# Fitting a minibinder to the surface of Rof

A site that mixes carboxylates, exposed backbone and nonpolar side chains poses an awkward problem: a binder must cover the greasy parts while compensating any polar group it strips of water. The transcriptional antiterminator Rof (Rho-off), from Gammaproteobacteria, presented such a site to a 92-residue minibinder.

Target sequence: MSDDNDDHYQAISCADYSRYEMWILHGQRLQLAWRDARGQEYIGLLQPLDLQSRSGQEFLIARPVSGGDTLHIRLDRILRCNPDET

Starting binder sequence: NSNIIVSSRRFVELAEEEAAKNSPELKLGVEAIKEAFEISGITDGSYEVIFAVAANAMRDIRLEYGDSPETKAKMKSMRQLMKLVFDRLAAQ

In silico complex, binder last:
Amino acid sequence: MSDDNDDHYQAISCADYSRYEMWILHGQRLQLAWRDARGQEYIGLLQPLDLQSRSGQEFLIARPVSGGDTLHIRLDRILRCNPDET
Amino acid sequence: NSNIIVSSRRFVELAEEEAAKNSPELKLGVEAIKEAFEISGITDGSYEVIFAVAANAMRDIRLEYGDSPETKAKMKSMRQLMKLVFDRLAAQ
Repeated sequence: MSDDNDDHYQAISCADYSRYEMWILHGQRLQLAWRDARGQEYIGLLQPLDLQSRSGQEFLIARPVSGGDTLHIRLDRILRCNPDET
Repeated sequence: NSNIIVSSRRFVELAEEEAAKNSPELKLGVEAIKEAFEISGITDGSYEVIFAVAANAMRDIRLEYGDSPETKAKMKSMRQLMKLVFDRLAAQ
């Protein structure tokens, strides 16, 4: 039962969604804090690449600037997001 | 220093010009943007408002059709077109 409490996807606002689209379109790096399905929290500087939807859930597709595999982050698990000004 | 107000008609004109210059595949993106503006009823607004209407139309398509190759291609063309028009408006 440990991770079922937050399993239901909650759609983000239209304003937040369009902000992600704008950042993807401009290649804007993001300072992101997010959690995974188990509740583990992460922070990182990410390159946003795309938005995808599957089974009624929405995901940010992003690559860590530091390297590694592309991440699929469910939008309602994003805790903080700020454009990187550097 | 205030945002430039652009009509939805002017936005579509720029989008059609950019599609013609770059690739005929972008015409599907032009038609999708026109449909989004018709459904919303928007006639003018700042670029951010116009973009938000188009972006949320893309969101609705993704939610309805998911991640199919056809949907991905359409979203890519719409996003490319939005960038081309934004770059022109920002250069004014």

All structures and effects on binding described here were computed, and none was tested by experiment. Substitutions always refer to the binder.

## Round 1: R62K

With R62K in place, predicted binding was about the same as for the starting design. On binder helix 3, R62 had formed a salt bridge with target E21 and hydrogen bonds to target Y17 and the L51 backbone. Lysine kept all three, suggesting that either long, positive side chain suited this polar cluster. The substitution was not carried forward.

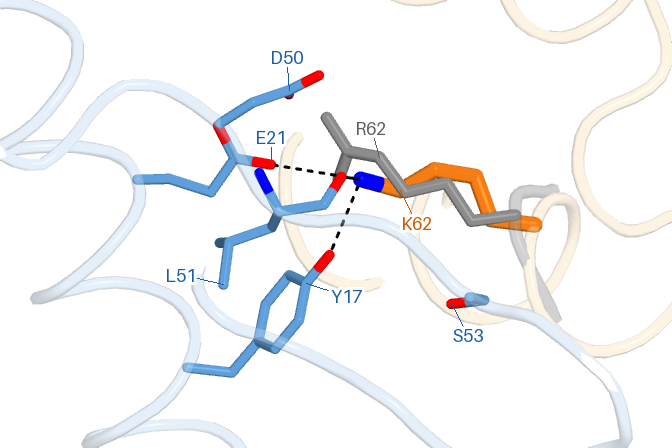
R62K, with the old side chain in gray, the new one in orange, and target Y17, E21, D50, L51 and S53 in blue. These views use one predicted model apiece and draw its polar contacts as dashes; only those that persist from model to model count as bonds in the text.

## Round 2: R59L and R62S

I'd call R59L with R62S a heavy loser in predicted binding against the starting design. R59, a turn away from R62, had hydrogen-bonded to the target's I12 backbone, formed a salt bridge with its E58, and rested against its I12, Y17 and E58. Without the two arginines, the binder could not be placed reliably, and this round could not apportion the blame.

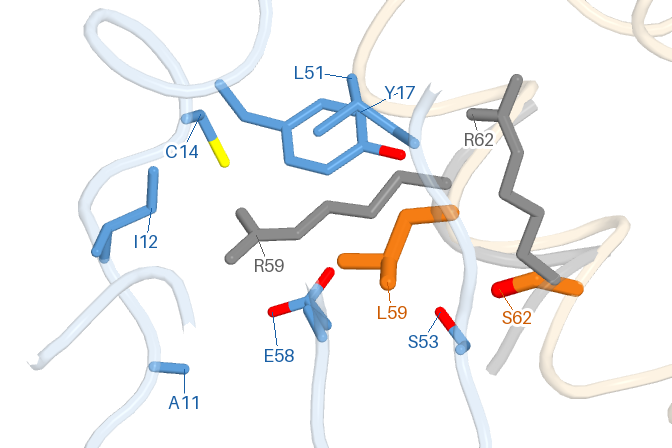
R59L and R62S laid onto the earlier design's pose, with target A11, I12, C14, Y17, L51, S53 and E58.

## Round 3: F51R

What F51R produced was essentially unaltered predicted binding, so the starting design stayed. On helix 3, F51 had lain against target E21, M22 and L25, whereas arginine touched only M22. Binder Y47 lost its contact with target M22, while binder R62 gained a salt bridge to target D50. These changes may have offset each other.

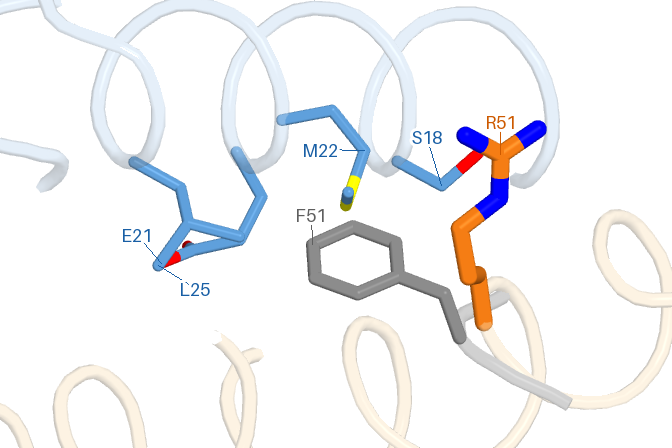
F51R beside target S18, E21, M22 and L25.

## Round 4: R59L

Set against the starting design, R59L alone was predicted to bind far worse. No dependable binding arrangement emerged, even with R62 present. Leucine can neither donate a side-chain hydrogen bond to the target's I12 backbone nor pair with its E58, so the arginine's polar tip probably served as an anchor.

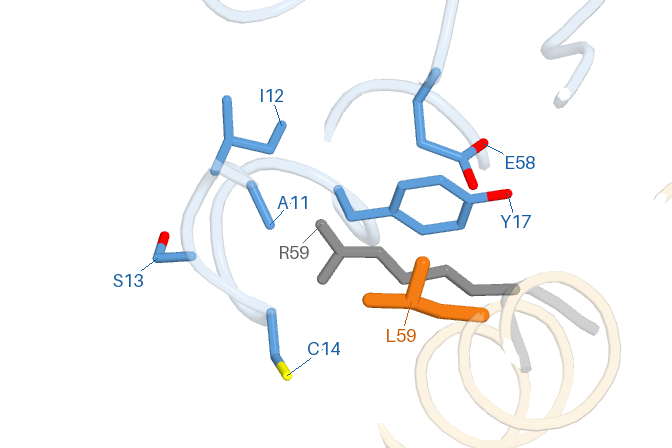
R59L with target A11, I12, S13, C14, Y17 and E58.

## Round 5: N56Y and K83V

After N56Y and K83V, modeled binding deteriorated sharply from the starting design. On helix 3, tyrosine still touched target C14 but lost asparagine's hydrogen bond to that residue's backbone. On helix 4, valine met target L25 as lysine had. The bulky ring may have fitted poorly, although neither substitution was tested alone.

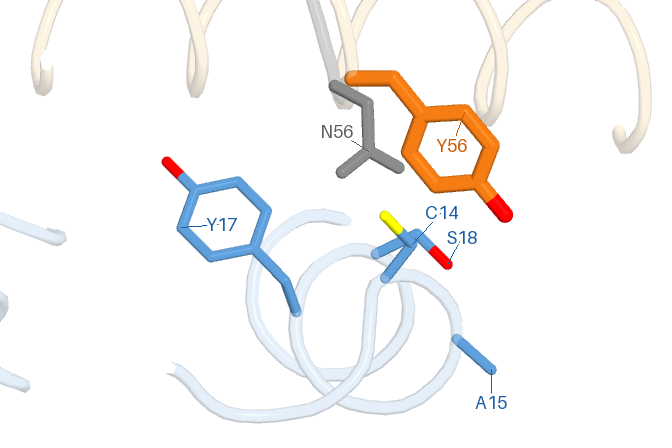
N56Y near target C14, A15, Y17 and S18.

## Round 6: E64K

With E64K in place, predicted binding was stronger than for the starting design, making this the best design so far. Neither residue at this helix 3 position made a persistent contact with Rof, so contacts did not explain the gain. Reversing the charge may have improved longer-range attraction to the site's acidic residues.

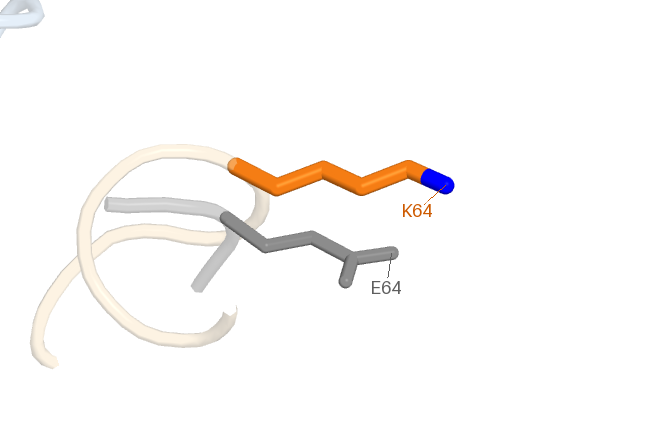
E64K, with no target residue close enough to draw.

## Round 7: N56Q

I'd call N56Q a predicted winner over the E64K design, and it was carried forward too. Glutamine stayed against target C14 but gave up the backbone hydrogen bond, which was apparently dispensable. Binder A55 gained contact with target S18, binder M58 with target E21, and binder R62 formed a salt bridge to target D50, while binder D67 lost packing against target S53. The extra methylene may have let helix 3 settle more favorably.

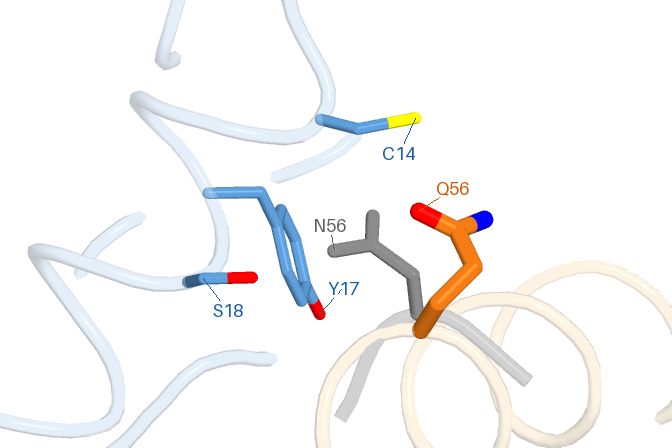
N56Q beside target C14, Y17 and S18.

## Round 8: K27Q and A54L

What K27Q and A54L produced together was tighter predicted binding, and both joined E64K and N56Q in the best design so far. Neither position 27 on helix 2 nor position 54 on helix 3 steadily touched Rof, before or after, and binder F51 lost contact with target L25. The contacts left the gain unexplained, and neither substitution could be credited separately.

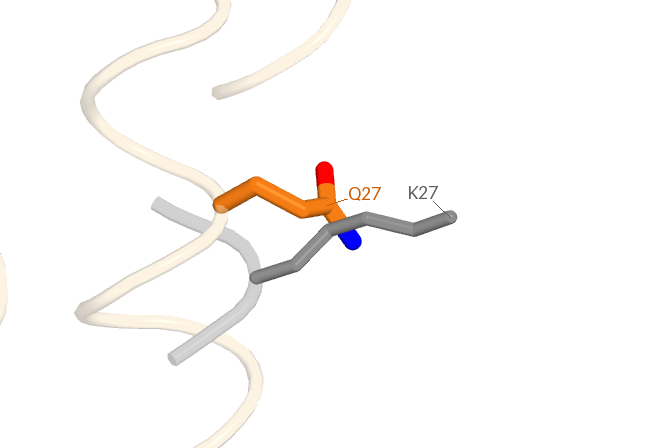
K27Q, with no target residue near enough to show.

## Round 9: I5K and K72R

Compared with the best design so far, I5K with K72R came out equivalent in predicted binding and was set aside. Position 5, on strand 1, had no lasting target contact in either form. Position 72, on helix 4, kept its charge and only grazed target Q52 either way.

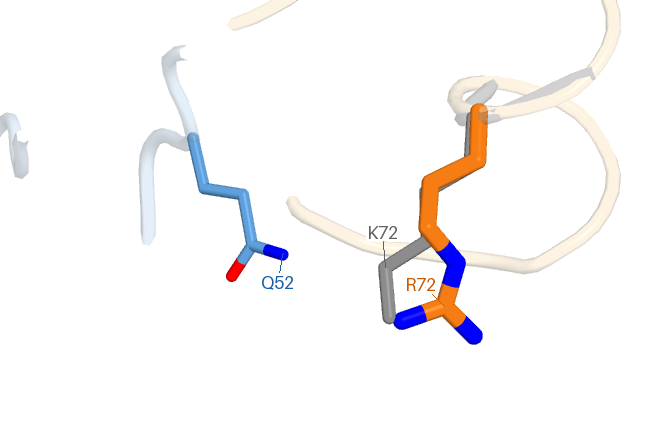
K72R near target Q52.

## Round 10: R79M

After R79M, predicted binding deteriorated relative to the best design so far. From helix 4, R79 had formed salt bridges with target E21 and D50 and leaned on target I24. Methionine touched target L25 instead. A nonpolar contact seemed a poor exchange for two charge pairings.

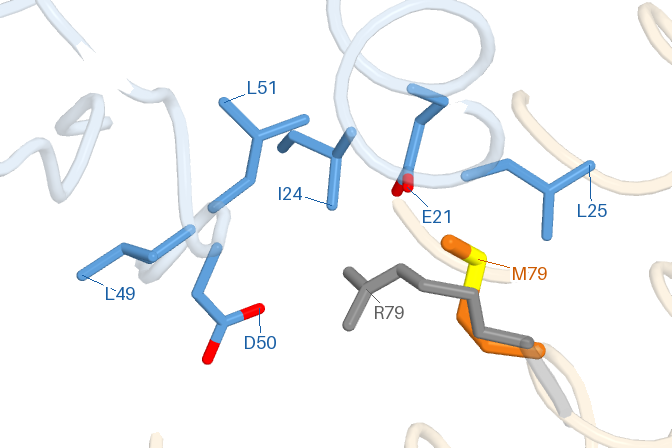
R79M among target E21, I24, L25, L49, D50 and L51.

## Round 11: F51N and K83F

With F51N and K83F in place, computed binding was weaker than for the best design so far. Asparagine kept phenylalanine's contact with target M22, lost that with target E21, and added a hydrogen bond to the target's S18 backbone. Binder position 83 still met target L25. Reduced nonpolar coverage at 51 or the lost charge at 83 could have been responsible.

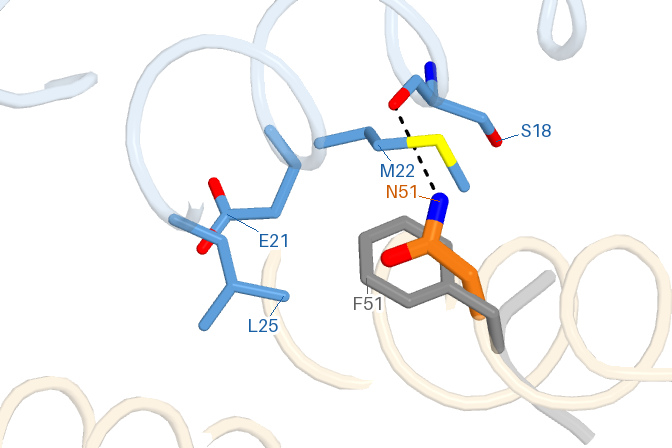
F51N with target S18, E21, M22 and L25.

## Round 12: R59M and R62L

I'd call R59M with R62L a loser by a wide predicted margin against the best design so far. The binder adopted a different pose, with M59 against target M22 and L62 against target C14 and A15. The arginines' hydrogen bonds vanished, as did their salt bridges to target E21, D50 and E58. Those interactions had probably set the binder's orientation.

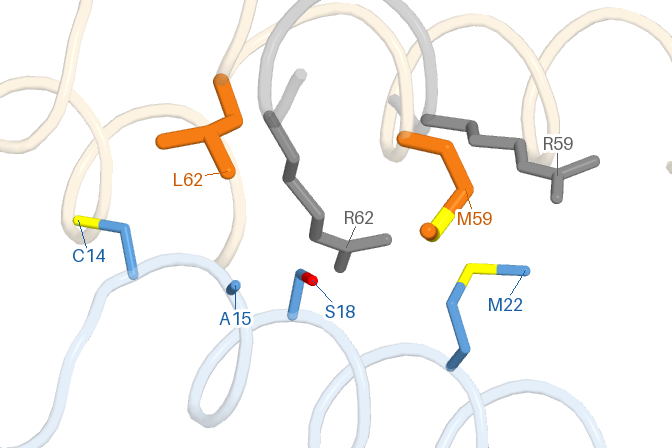
R59M and R62L, with the old binder laid onto the new pose, near target C14, A15, S18 and M22.

## Round 13: K74R

What K74R produced was no appreciable change in predicted binding, and the best design so far stood. The swap preserved the charge at a helix 4 position where neither side chain consistently reached Rof.

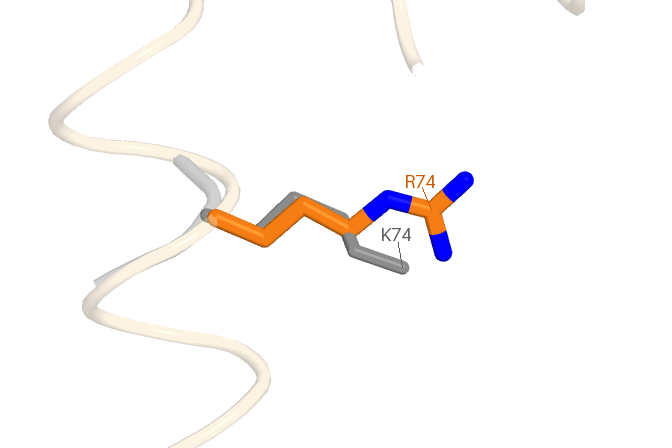
K74R, with no target residue within drawing distance.

## Round 14: N1M and M58G

Against the best design so far, N1M with M58G was predicted to bind equivalently and was not kept. The binder's first residue made no steady contact either way. On helix 3, glycine removed M58's packing against target E21, and binder R62 lost its salt bridge to target D50. Neither interaction therefore appeared essential.

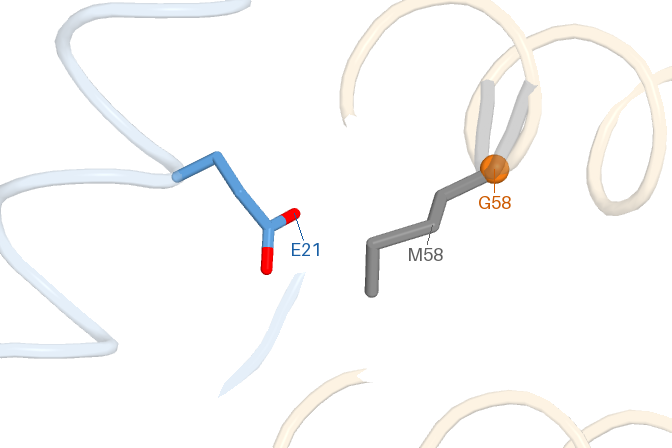
M58G beside target E21.

## Round 15: F51V and D67L

After F51V and D67L, modeled binding remained comparable, leaving the best design so far unchanged. Valine retained contact with target M22 but not E21. In a binder loop, leucine kept D67's contact with target Q52 and added target R54, but the backbone-to-backbone hydrogen bond with target S53 disappeared. Binder Y47 gained packing against target M22 and H26 and a hydrogen bond to the latter, perhaps compensating.

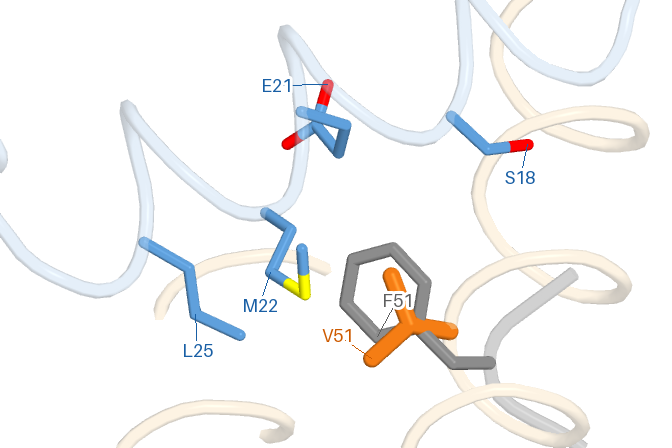
F51V near target S18, E21, M22 and L25.

## Round 16: K72N

With K72N in place, predicted binding roughly matched the best design so far, so lysine stayed. Both side chains merely brushed target Q52, suggesting that charge mattered little at this edge of the interface.

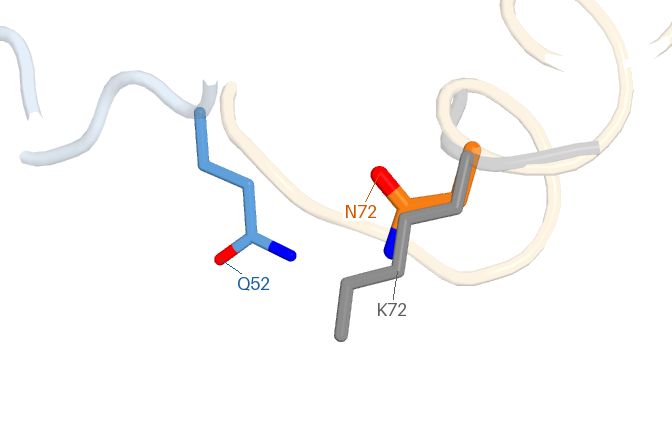
K72N beside target Q52.

## Round 17: A52K

I'd call A52K neutral for predicted binding, and the best design so far was retained. On helix 3, alanine had only skimmed target S18, and lysine did no more despite its length and charge.

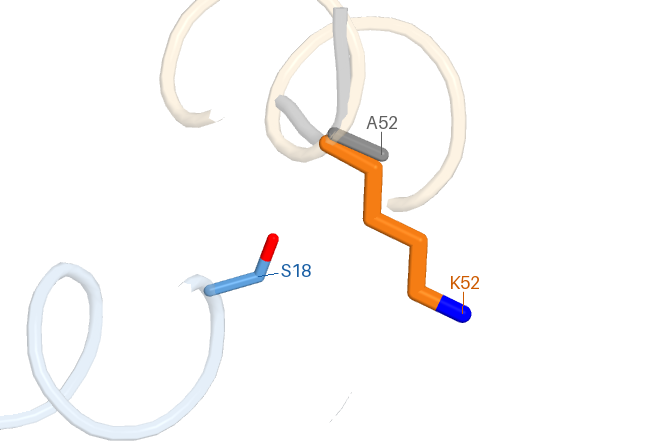
A52K near target S18.

## Round 18: Q56V and R62L

What Q56V and R62L produced was weaker predicted binding than for the best design so far. Valine lost glutamine's by now faint contact with target C14. Leucine gave up R62's network with target Y17, E21, D50 and L51 and lay against target C14 and A15, suggesting that the binder had shifted. Binder F51 regained target L25, while binder D67 lost packing against target Q52. The missing polar network was a plausible cause, though R62L was never isolated.

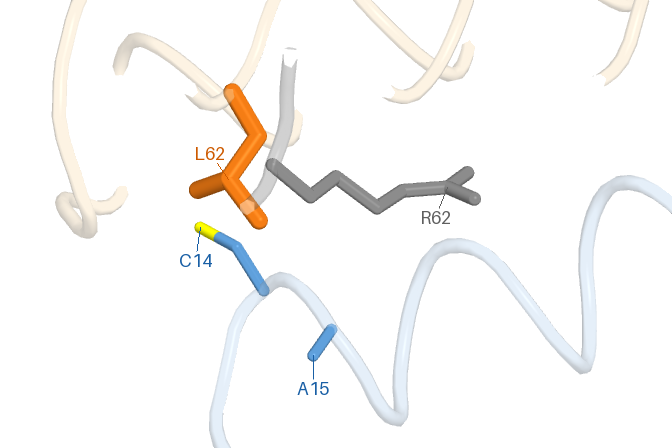
R62L, with the old binder laid onto the new pose, beside target C14 and A15.

## The resulting design

The overall best design came from round 8. It carried K27Q, A54L, N56Q and E64K and was predicted to bind far better than the start, with a confidently modeled interface.

Final binder sequence: NSNIIVSSRRFVELAEEEAAKNSPELQLGVEAIKEAFEISGITDGSYEVIFAVLAQAMRDIRLKYGDSPETKAKMKSMRQLMKLVFDRLAAQ

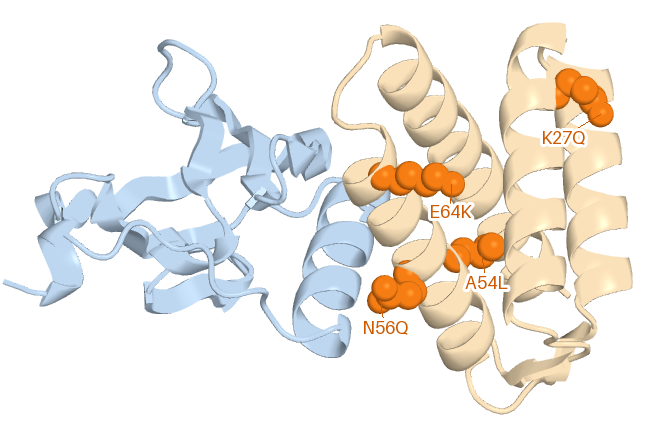
The whole final complex, with the target in pale blue, the binder in pale orange and side chains that differ from the start as orange spheres.

## What Rof wanted from a binder

The predictions favored long, positive side chains facing the target's acids: binder R59 reaching target E58 and the I12 backbone, arginine or lysine at binder position 62 reaching target Y17, E21 and the L51 backbone, and binder R79 pairing with target E21 and D50.

Around these, they favored glutamine over asparagine at binder position 56, lysine over glutamate at 64, and Q27 with L54 as a pair. Binder A55, L63, M82 and K83 supplied further packing, though their individual contributions went untested. Position 51 accepted phenylalanine, arginine or, alongside D67L, valine against target M22, and binder positions 52, 58, 72 and 74 tolerated the changes tried.

The predictions argued against N56Y with K83V and against F51N with K83F. Most consistently, they disfavored trading the charged, hydrogen-bonding side chains at 59, 62 and 79 for nonpolar ones.